Client: How does a nanobody get a grip on a surface that mixes asparagines, arginines and an aspartate with only a few hydrophobic side chains? The site is on a bacterial single-stranded DNA-binding protein.

The target sequence is: MSYIVRTGNLASTPELRQGEHGPYTYARVIVSDRIRQEDGSYADGPAVAYDVAVSGNQATNLVDAAQMGGNIRVTFAGRYRVTEYRGEQGSRIQHEVNADEVAVSLRGQTVRVITPSTSETGD

The starting nanobody is: EVQLVESGGGLVQPGRSLTLSCAASGFTFSKYIMGWYRQAPGKQRELVAAILLGVTNYADSVKGRFTISRDNAKNSIYLQMNSLRPEDTALYYCAARRLGSGTYDYWGQGTQVTVSS

Consultant: Polar groups that lose their water need new partners, and the starting design offers several. Its Lys31 and Arg98 form salt bridges with target Asp44, while the backbone of Gly100 and Ser101 hydrogen-bonds to target Asn9. Its Leu52, Leu53 and Leu99 cover target Ile30. Numbering is sequential along each chain, with no antibody scheme applied. All structures and binding effects here are computed, so they may not hold in an experiment. Each variant is made from the best design so far, the template, and compared with it.

Client: What does histidine in place of the binder's Arg97 do?

Consultant: It ranks far worse. Arg97, in CDR3, donates a hydrogen bond to the backbone of target Asn71, and with histidine no reliable binding arrangement emerges. A shorter, mostly neutral ring may be a poor substitute for a long, flexible cation.

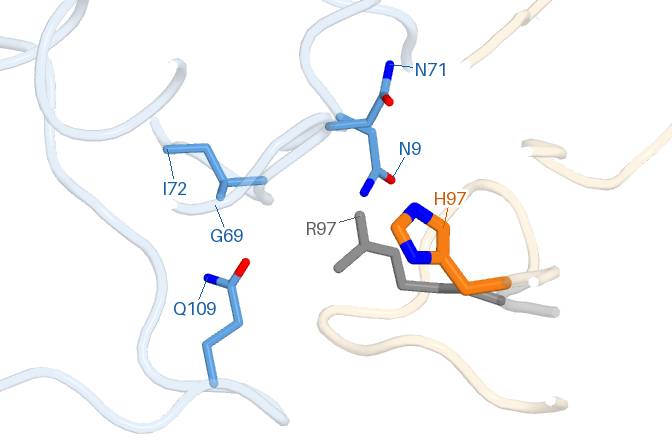
Histidine (new, orange) in place of Arg97 (old, gray), with target residues including Asn9, Asn71 and Gln109 in blue. These views use one predicted model apiece and draw its polar contacts as dashes; the description keeps to bonds found in a majority of the models.

Client: And arginine in place of Lys31, with isoleucine in place of Leu99?

Consultant: This variant outperforms the start in silico and becomes the template. In CDR1, Arg31 keeps the salt bridge to target Asp44, lies against that residue, and adds hydrogen bonds to target Ser32 and the Gly45 backbone. Ile99 only grazes target Asn9, Ile30 and Ser32, where leucine fits closely, and binder Arg97 gains a hydrogen bond to target Gln109. The broad guanidinium group of Arg31 could explain the gain, but the two mutations cannot be credited separately.

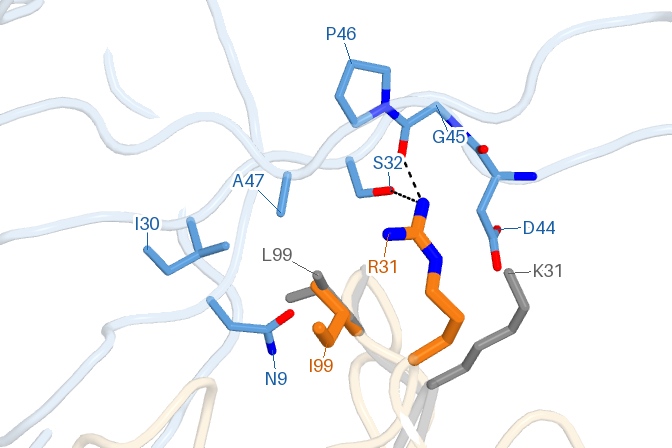
Arginine in place of Lys31 and isoleucine in place of Leu99, near target Ile30, Ser32, Asp44 and Gly45.

Client: What about lysine in place of Arg31, with phenylalanine in place of Arg97?

Consultant: That scores far below the template, and the complex cannot be placed with confidence. Phenylalanine's side chain cannot make arginine's hydrogen bonds to target Asn71 and Gln109. It is the likelier culprit, since the starting design accommodates Lys31.

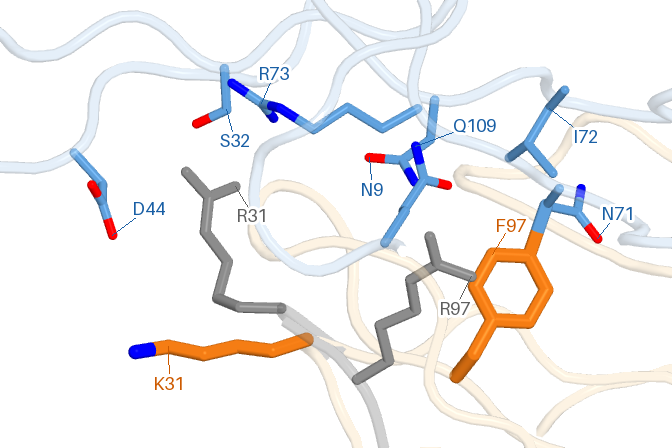
Lysine in place of Arg31 and phenylalanine in place of Arg97, with target Asp44, Asn71 and Gln109.

Client: How does glutamate in place of Arg97 fare?

Consultant: It is a much poorer predicted binder, with no dependable docking position. A carboxylate cannot donate to the backbone carbonyl of target Asn71 as arginine does, and would probably repel it.

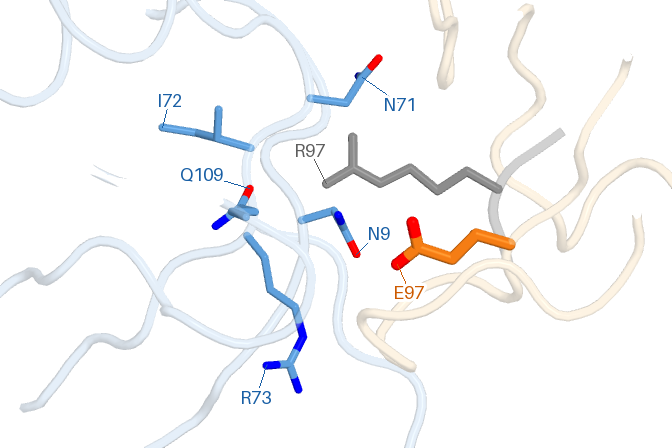
Glutamate in place of Arg97, beside target Asn71, Arg73 and Gln109.

Client: And leucine in place of Arg31?

Consultant: It ranks worse. Leucine still rests against target Asp44 but gives up the salt bridge and the hydrogen bonds to Ser32 and Gly45. Binder Ile99 settles closer to target Ile30 and Ser32, apparently without making up for those polar contacts.

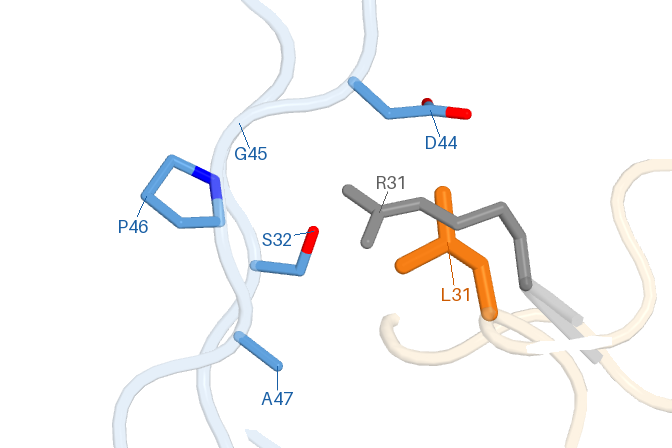
Leucine in place of Arg31, near target Ser32, Asp44 and Gly45.

Client: What happens with glutamine in place of Ser101 and leucine in place of Gly102?

Consultant: The pair underperforms badly in silico, leaving the binding geometry uncertain. In the template, the Ser101 backbone bonds to target Asn9, and Gly102 skims target Arg73 and the loop from Arg107 to Gln109. Larger side chains may crowd this part of CDR3, though either mutation could be responsible.

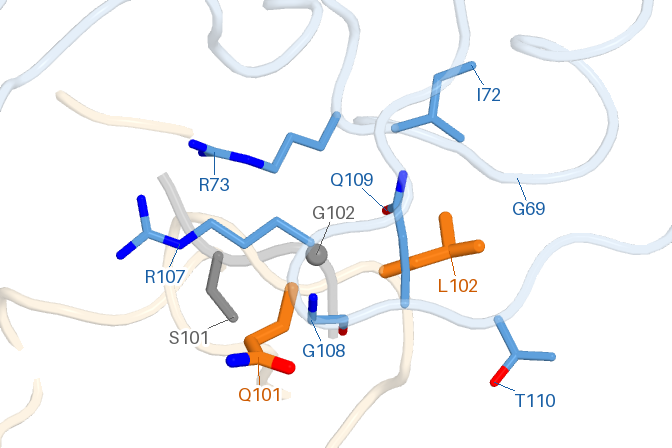
Glutamine in place of Ser101 and leucine in place of Gly102, with target Arg73, Arg107, Gly108 and Gln109.

Client: What about asparagine in place of Val55?

Consultant: It scores above the template and is carried forward. Both side chains sit against target Ala11, so that contact does not explain the gain. Nearby in CDR2, Asn57 trades a hydrogen bond to target Thr13 for one to Asn71, which may reflect a better seating of the loop.

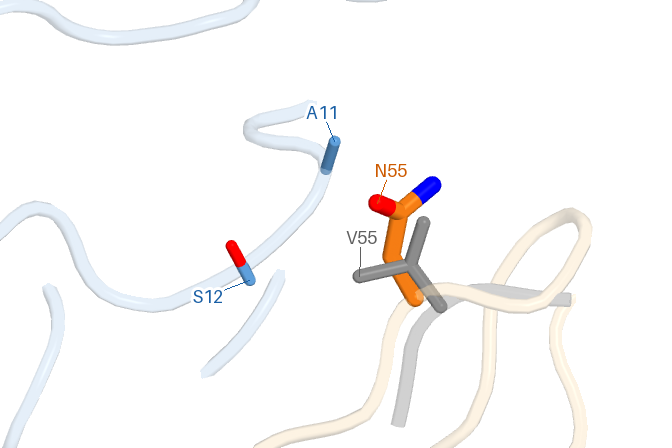
Asparagine in place of Val55, beside target Ala11 and Ser12.

Client: And serine in place of Ile33, with tyrosine in place of Thr56?

Consultant: This variant ranks far worse and yields no trustworthy complex. Binder Ile33 nestles against target Asn9 and Asn71, whereas Thr56 only brushes target Ser12. Serine could leave a hollow or tyrosine could obstruct the approach; the pair does not say which.

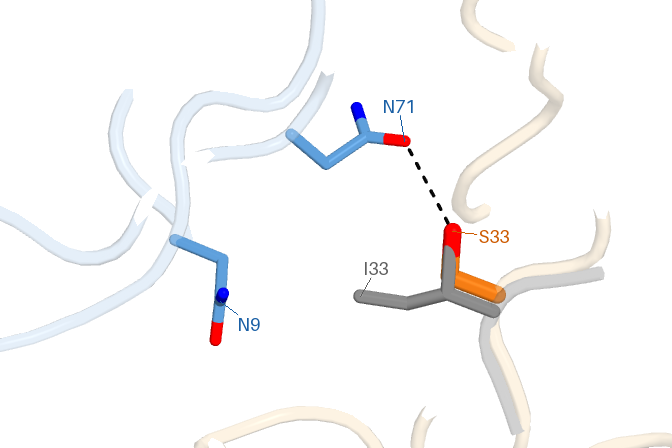
Serine in place of Ile33, with target Asn9 and Asn71.

Client: How about arginine in place of Thr103?

Consultant: It scores about level with the template, which stays as it is. Threonine lies against target Gly108, while arginine makes only glancing contact there and finds no new partner for its charge.

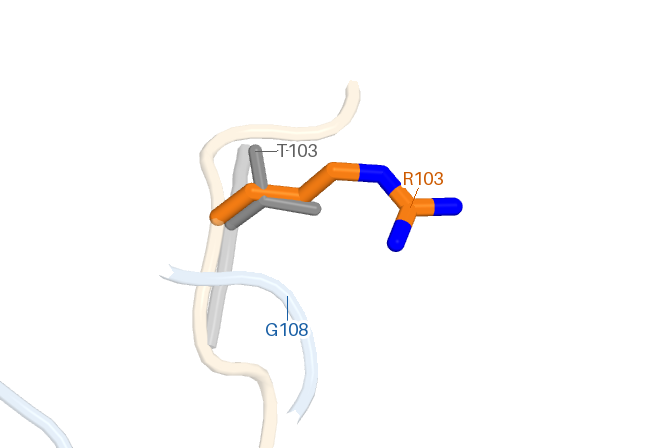
Arginine in place of Thr103, near target Gly108.

Client: What comes of lysine in place of Arg97, with alanine in place of Gly102?

Consultant: This is a better predicted binder, and both mutations enter the template. Lys97 keeps the hydrogen bond to the target's Asn71 backbone but loses the one to Gln109. Ala102 fits against target Arg73, Gly108 and Gln109, which glycine scarcely reaches, and binder Leu52 gains contact with Asn71. The added methyl plausibly fills a small gap, although its effect is not isolated.

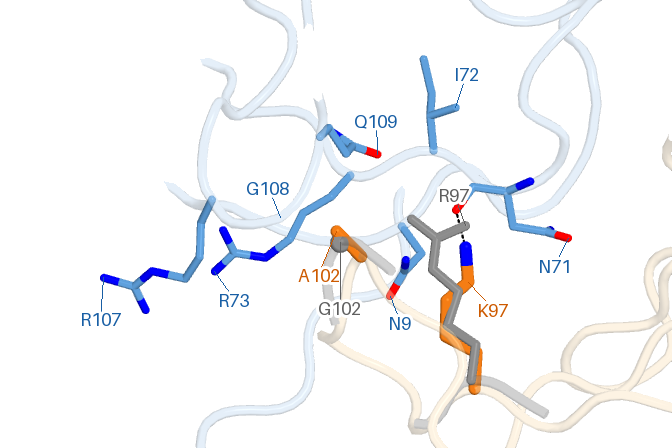
Lysine in place of Arg97 and alanine in place of Gly102, with target Asn71, Arg73, Gly108 and Gln109.

Client: And asparagine in place of Lys97, with glycine in place of Ala102?

Consultant: That underperforms in silico. Asn97, probably too short, loses the bond to target Asn71 and merely grazes Asn9. Glycine gives up the close fit against target Arg73, Gly108 and Gln109, so both losses may count.

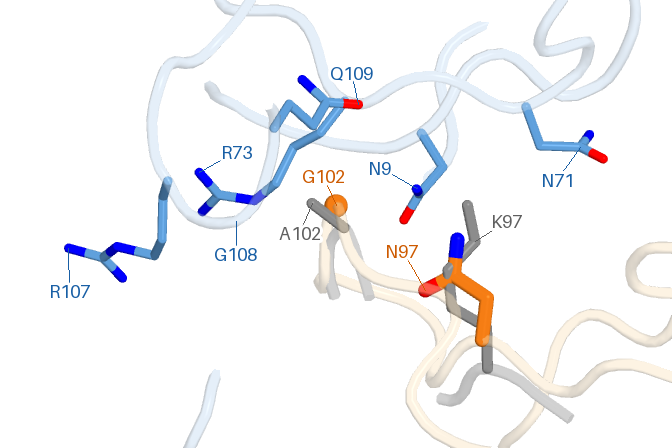
Asparagine in place of Lys97 and glycine in place of Ala102, with target Asn9, Asn71, Arg73 and Gln109.

Client: What does arginine in place of Gly100 do?

Consultant: It scores far below the template. The glycine backbone hydrogen-bonds to target Asn9 and Arg73, and of these arginine keeps only the Arg73 bond. It adds contacts with target Ser32, Arg34 and Asp44, but brings positive charge close to Arg34 and Arg73. Binder Leu52 and Asn57 also lose their hold on target Asn71. Repulsion and a shifted fit seem to outweigh the added contacts.

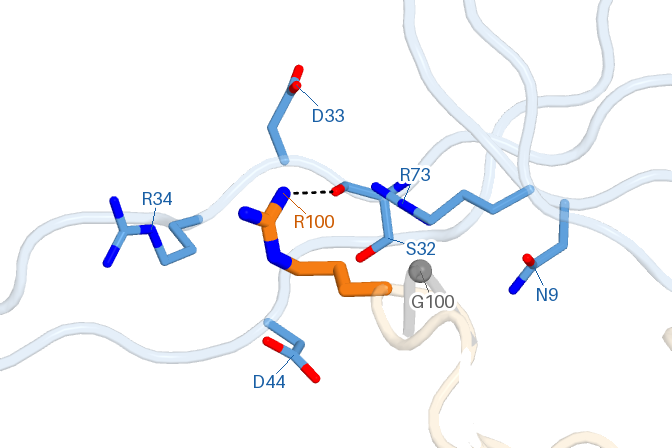
Arginine in place of Gly100, among target Asn9, Ser32, Arg34, Asp44 and Arg73.

Client: What about lysine in place of both Arg31 and Arg98?

Consultant: The variant ranks about the same, so the template keeps its arginines. Lys31 only brushes target Asp44 and Gly45. Lys98 preserves a salt bridge to Asp44 without Arg98's close approach to the like-charged target Arg34, so a loss and a relief may cancel.

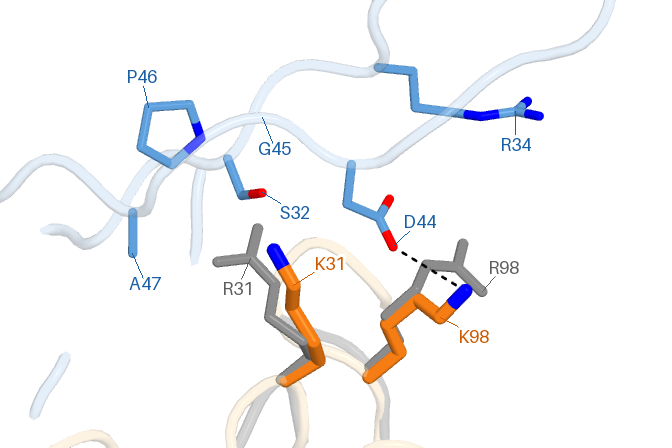
Lysine in place of both Arg31 and Arg98, near target Arg34, Asp44 and Gly45.

Client: And tyrosine in place of Lys97?

Consultant: It is a far poorer predicted binder. Tyrosine still hydrogen-bonds to the target's Asn71 backbone, so that bond alone is insufficient. Binder Thr103 loses its fit against target Gly108, while Asn57 gains bonds to target Thr13. The ring may shift the nanobody, but the contacts do not clearly explain so large a drop.

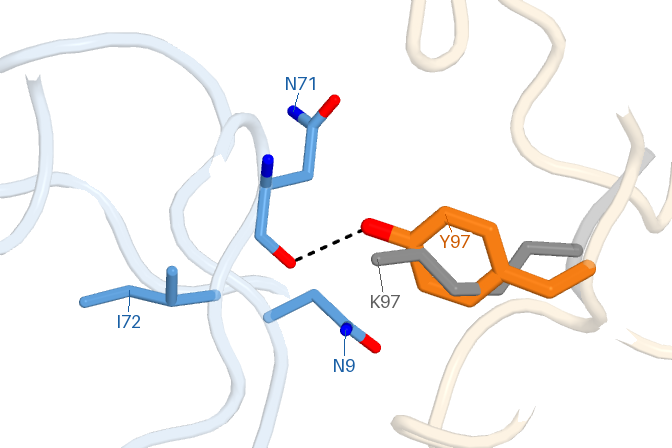
Tyrosine in place of Lys97, beside target Asn9, Asn71 and Ile72.

Client: How does tyrosine in place of both Leu52 and Leu53 fare?

Consultant: It ranks far worse, with no well-defined binding mode. In CDR2, Leu52 is tucked against target Ala11, Ile30 and Asn71, while Leu53 lightly touches Ile30 and Ala47. This small patch may lack room for one or both rings.

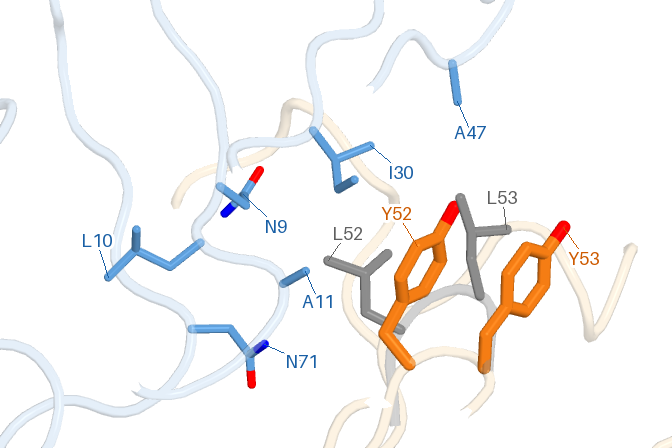
Tyrosine in place of both Leu52 and Leu53, with target Ala11, Ile30, Ala47 and Asn71.

Client: What about serine in place of Thr56, with alanine in place of Gly100?

Consultant: The pair underperforms by a wide margin in silico. Position 56 keeps its faint contact with target Ser12. Ala100 presses on target Ser32 and retains the backbone bond to Arg73 but loses the one to Asn9, and binder Arg31 no longer lies snugly against target Asp44. This suggests that even a methyl disturbs the loop, though serine may contribute.

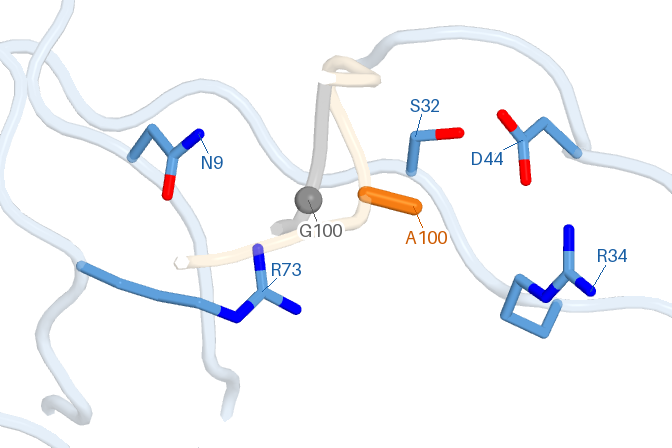
Alanine in place of Gly100, near target Asn9, Ser32 and Arg73.

Client: And aspartate in place of Leu53, with alanine in place of Ile99?

Consultant: That scores far below the template, and its placement is unreliable. Both original side chains touch target Ile30 only lightly, so direct contacts explain little. They may shelter that hydrophobic spot or support their own loops.

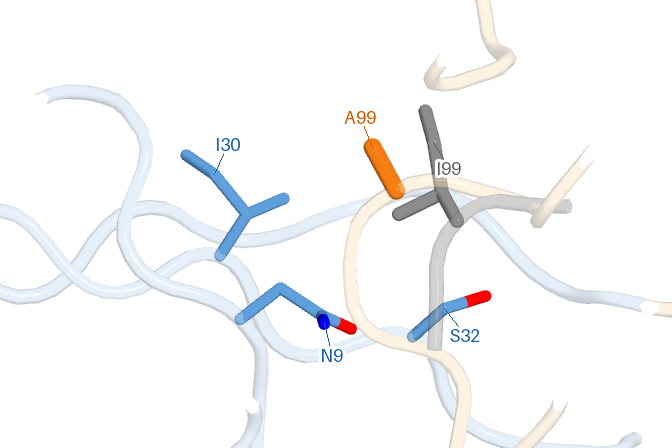
Alanine in place of Ile99, with target Asn9, Ile30 and Ser32.

Client: What happens with leucine in place of Arg31 and threonine in place of Arg98?

Consultant: The result is a much poorer predicted binder. Neither position now forms a salt bridge with target Asp44, and Thr98 has no lasting contact at all. Binder Leu53 and Ile99 close in on target Ile30, but this apparently cannot replace the charge pairing.

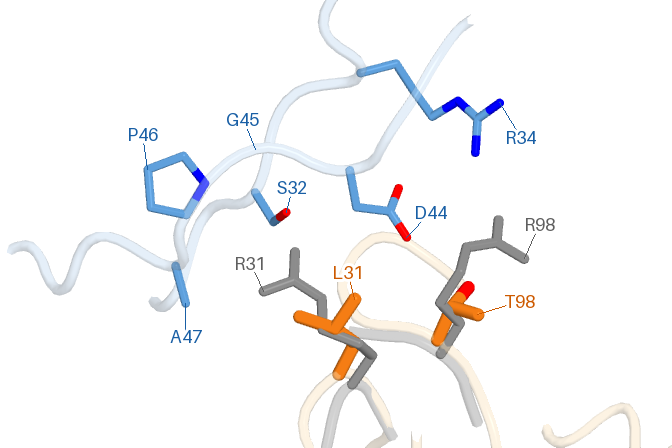
Leucine in place of Arg31 and threonine in place of Arg98, near target Arg34, Asp44 and Gly45.

Client: And phenylalanine in place of Leu53, with alanine in place of Gly100?

Consultant: It ranks far worse. Phe53 just grazes target Ile30. Ala100 again meets target Ser32 and loses the backbone bond to Asn9, although binder Ile99 picks one up. Binder Arg31 and Leu52 also loosen against target Asp44 and Asn71, respectively. The recurring pattern points to position 100, though alanine never appears there as a lone mutation.

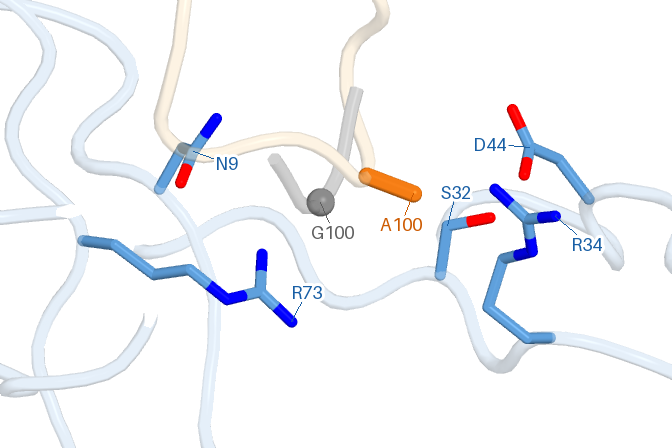
Alanine in place of Gly100, with target Asn9, Ser32, Asp44 and Arg73.

Client: Which design is best overall?

Consultant: The template carrying Arg31, Asn55, Lys97, Ile99 and Ala102. It ranks far better than the start, and its interface is predicted with confidence.

Its sequence is: EVQLVESGGGLVQPGRSLTLSCAASGFTFSRYIMGWYRQAPGKQRELVAAILLGNTNYADSVKGRFTISRDNAKNSIYLQMNSLRPEDTALYYCAAKRIGSATYDYWGQGTQVTVSS

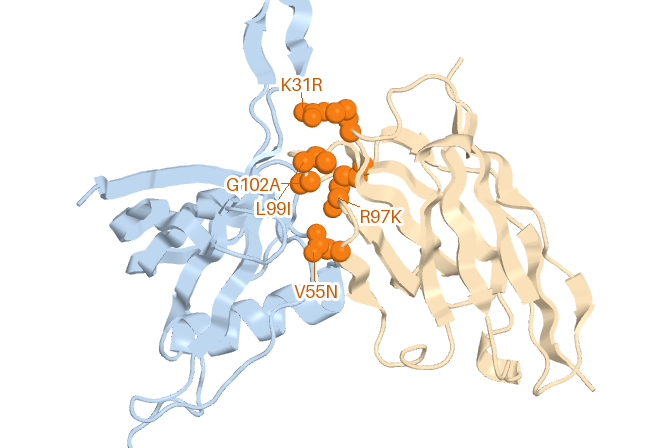
The whole final complex, with the target pale blue, the binder pale orange and side chains that differ from the start as orange spheres.

Client: So what does this target want from a binder?

Consultant: The predictions favor positive side chains at binder positions 31 and 98, facing target Asp44. At 97 they favor a long, flexible cation, lysine or arginine, that reaches the target's Asn71 backbone. Glycine suits position 100, where the backbone bonds to target Asn9 and Arg73, and a small residue suits 102, with alanine in the best design. That design also keeps Ile33 against target Asn9 and Asn71, Asn55 beside target Ala11, and aliphatic side chains at 52, 53 and 99 around target Ile30.

They disfavor rings or an acid at 97, a side chain at 100, and removing positive charge opposite Asp44. On the less certain evidence of paired mutations, they also discourage bulk at 101 and 102, and replacing the aliphatic residues at 33, 52, 53 and 99 with aromatic, polar or much smaller ones.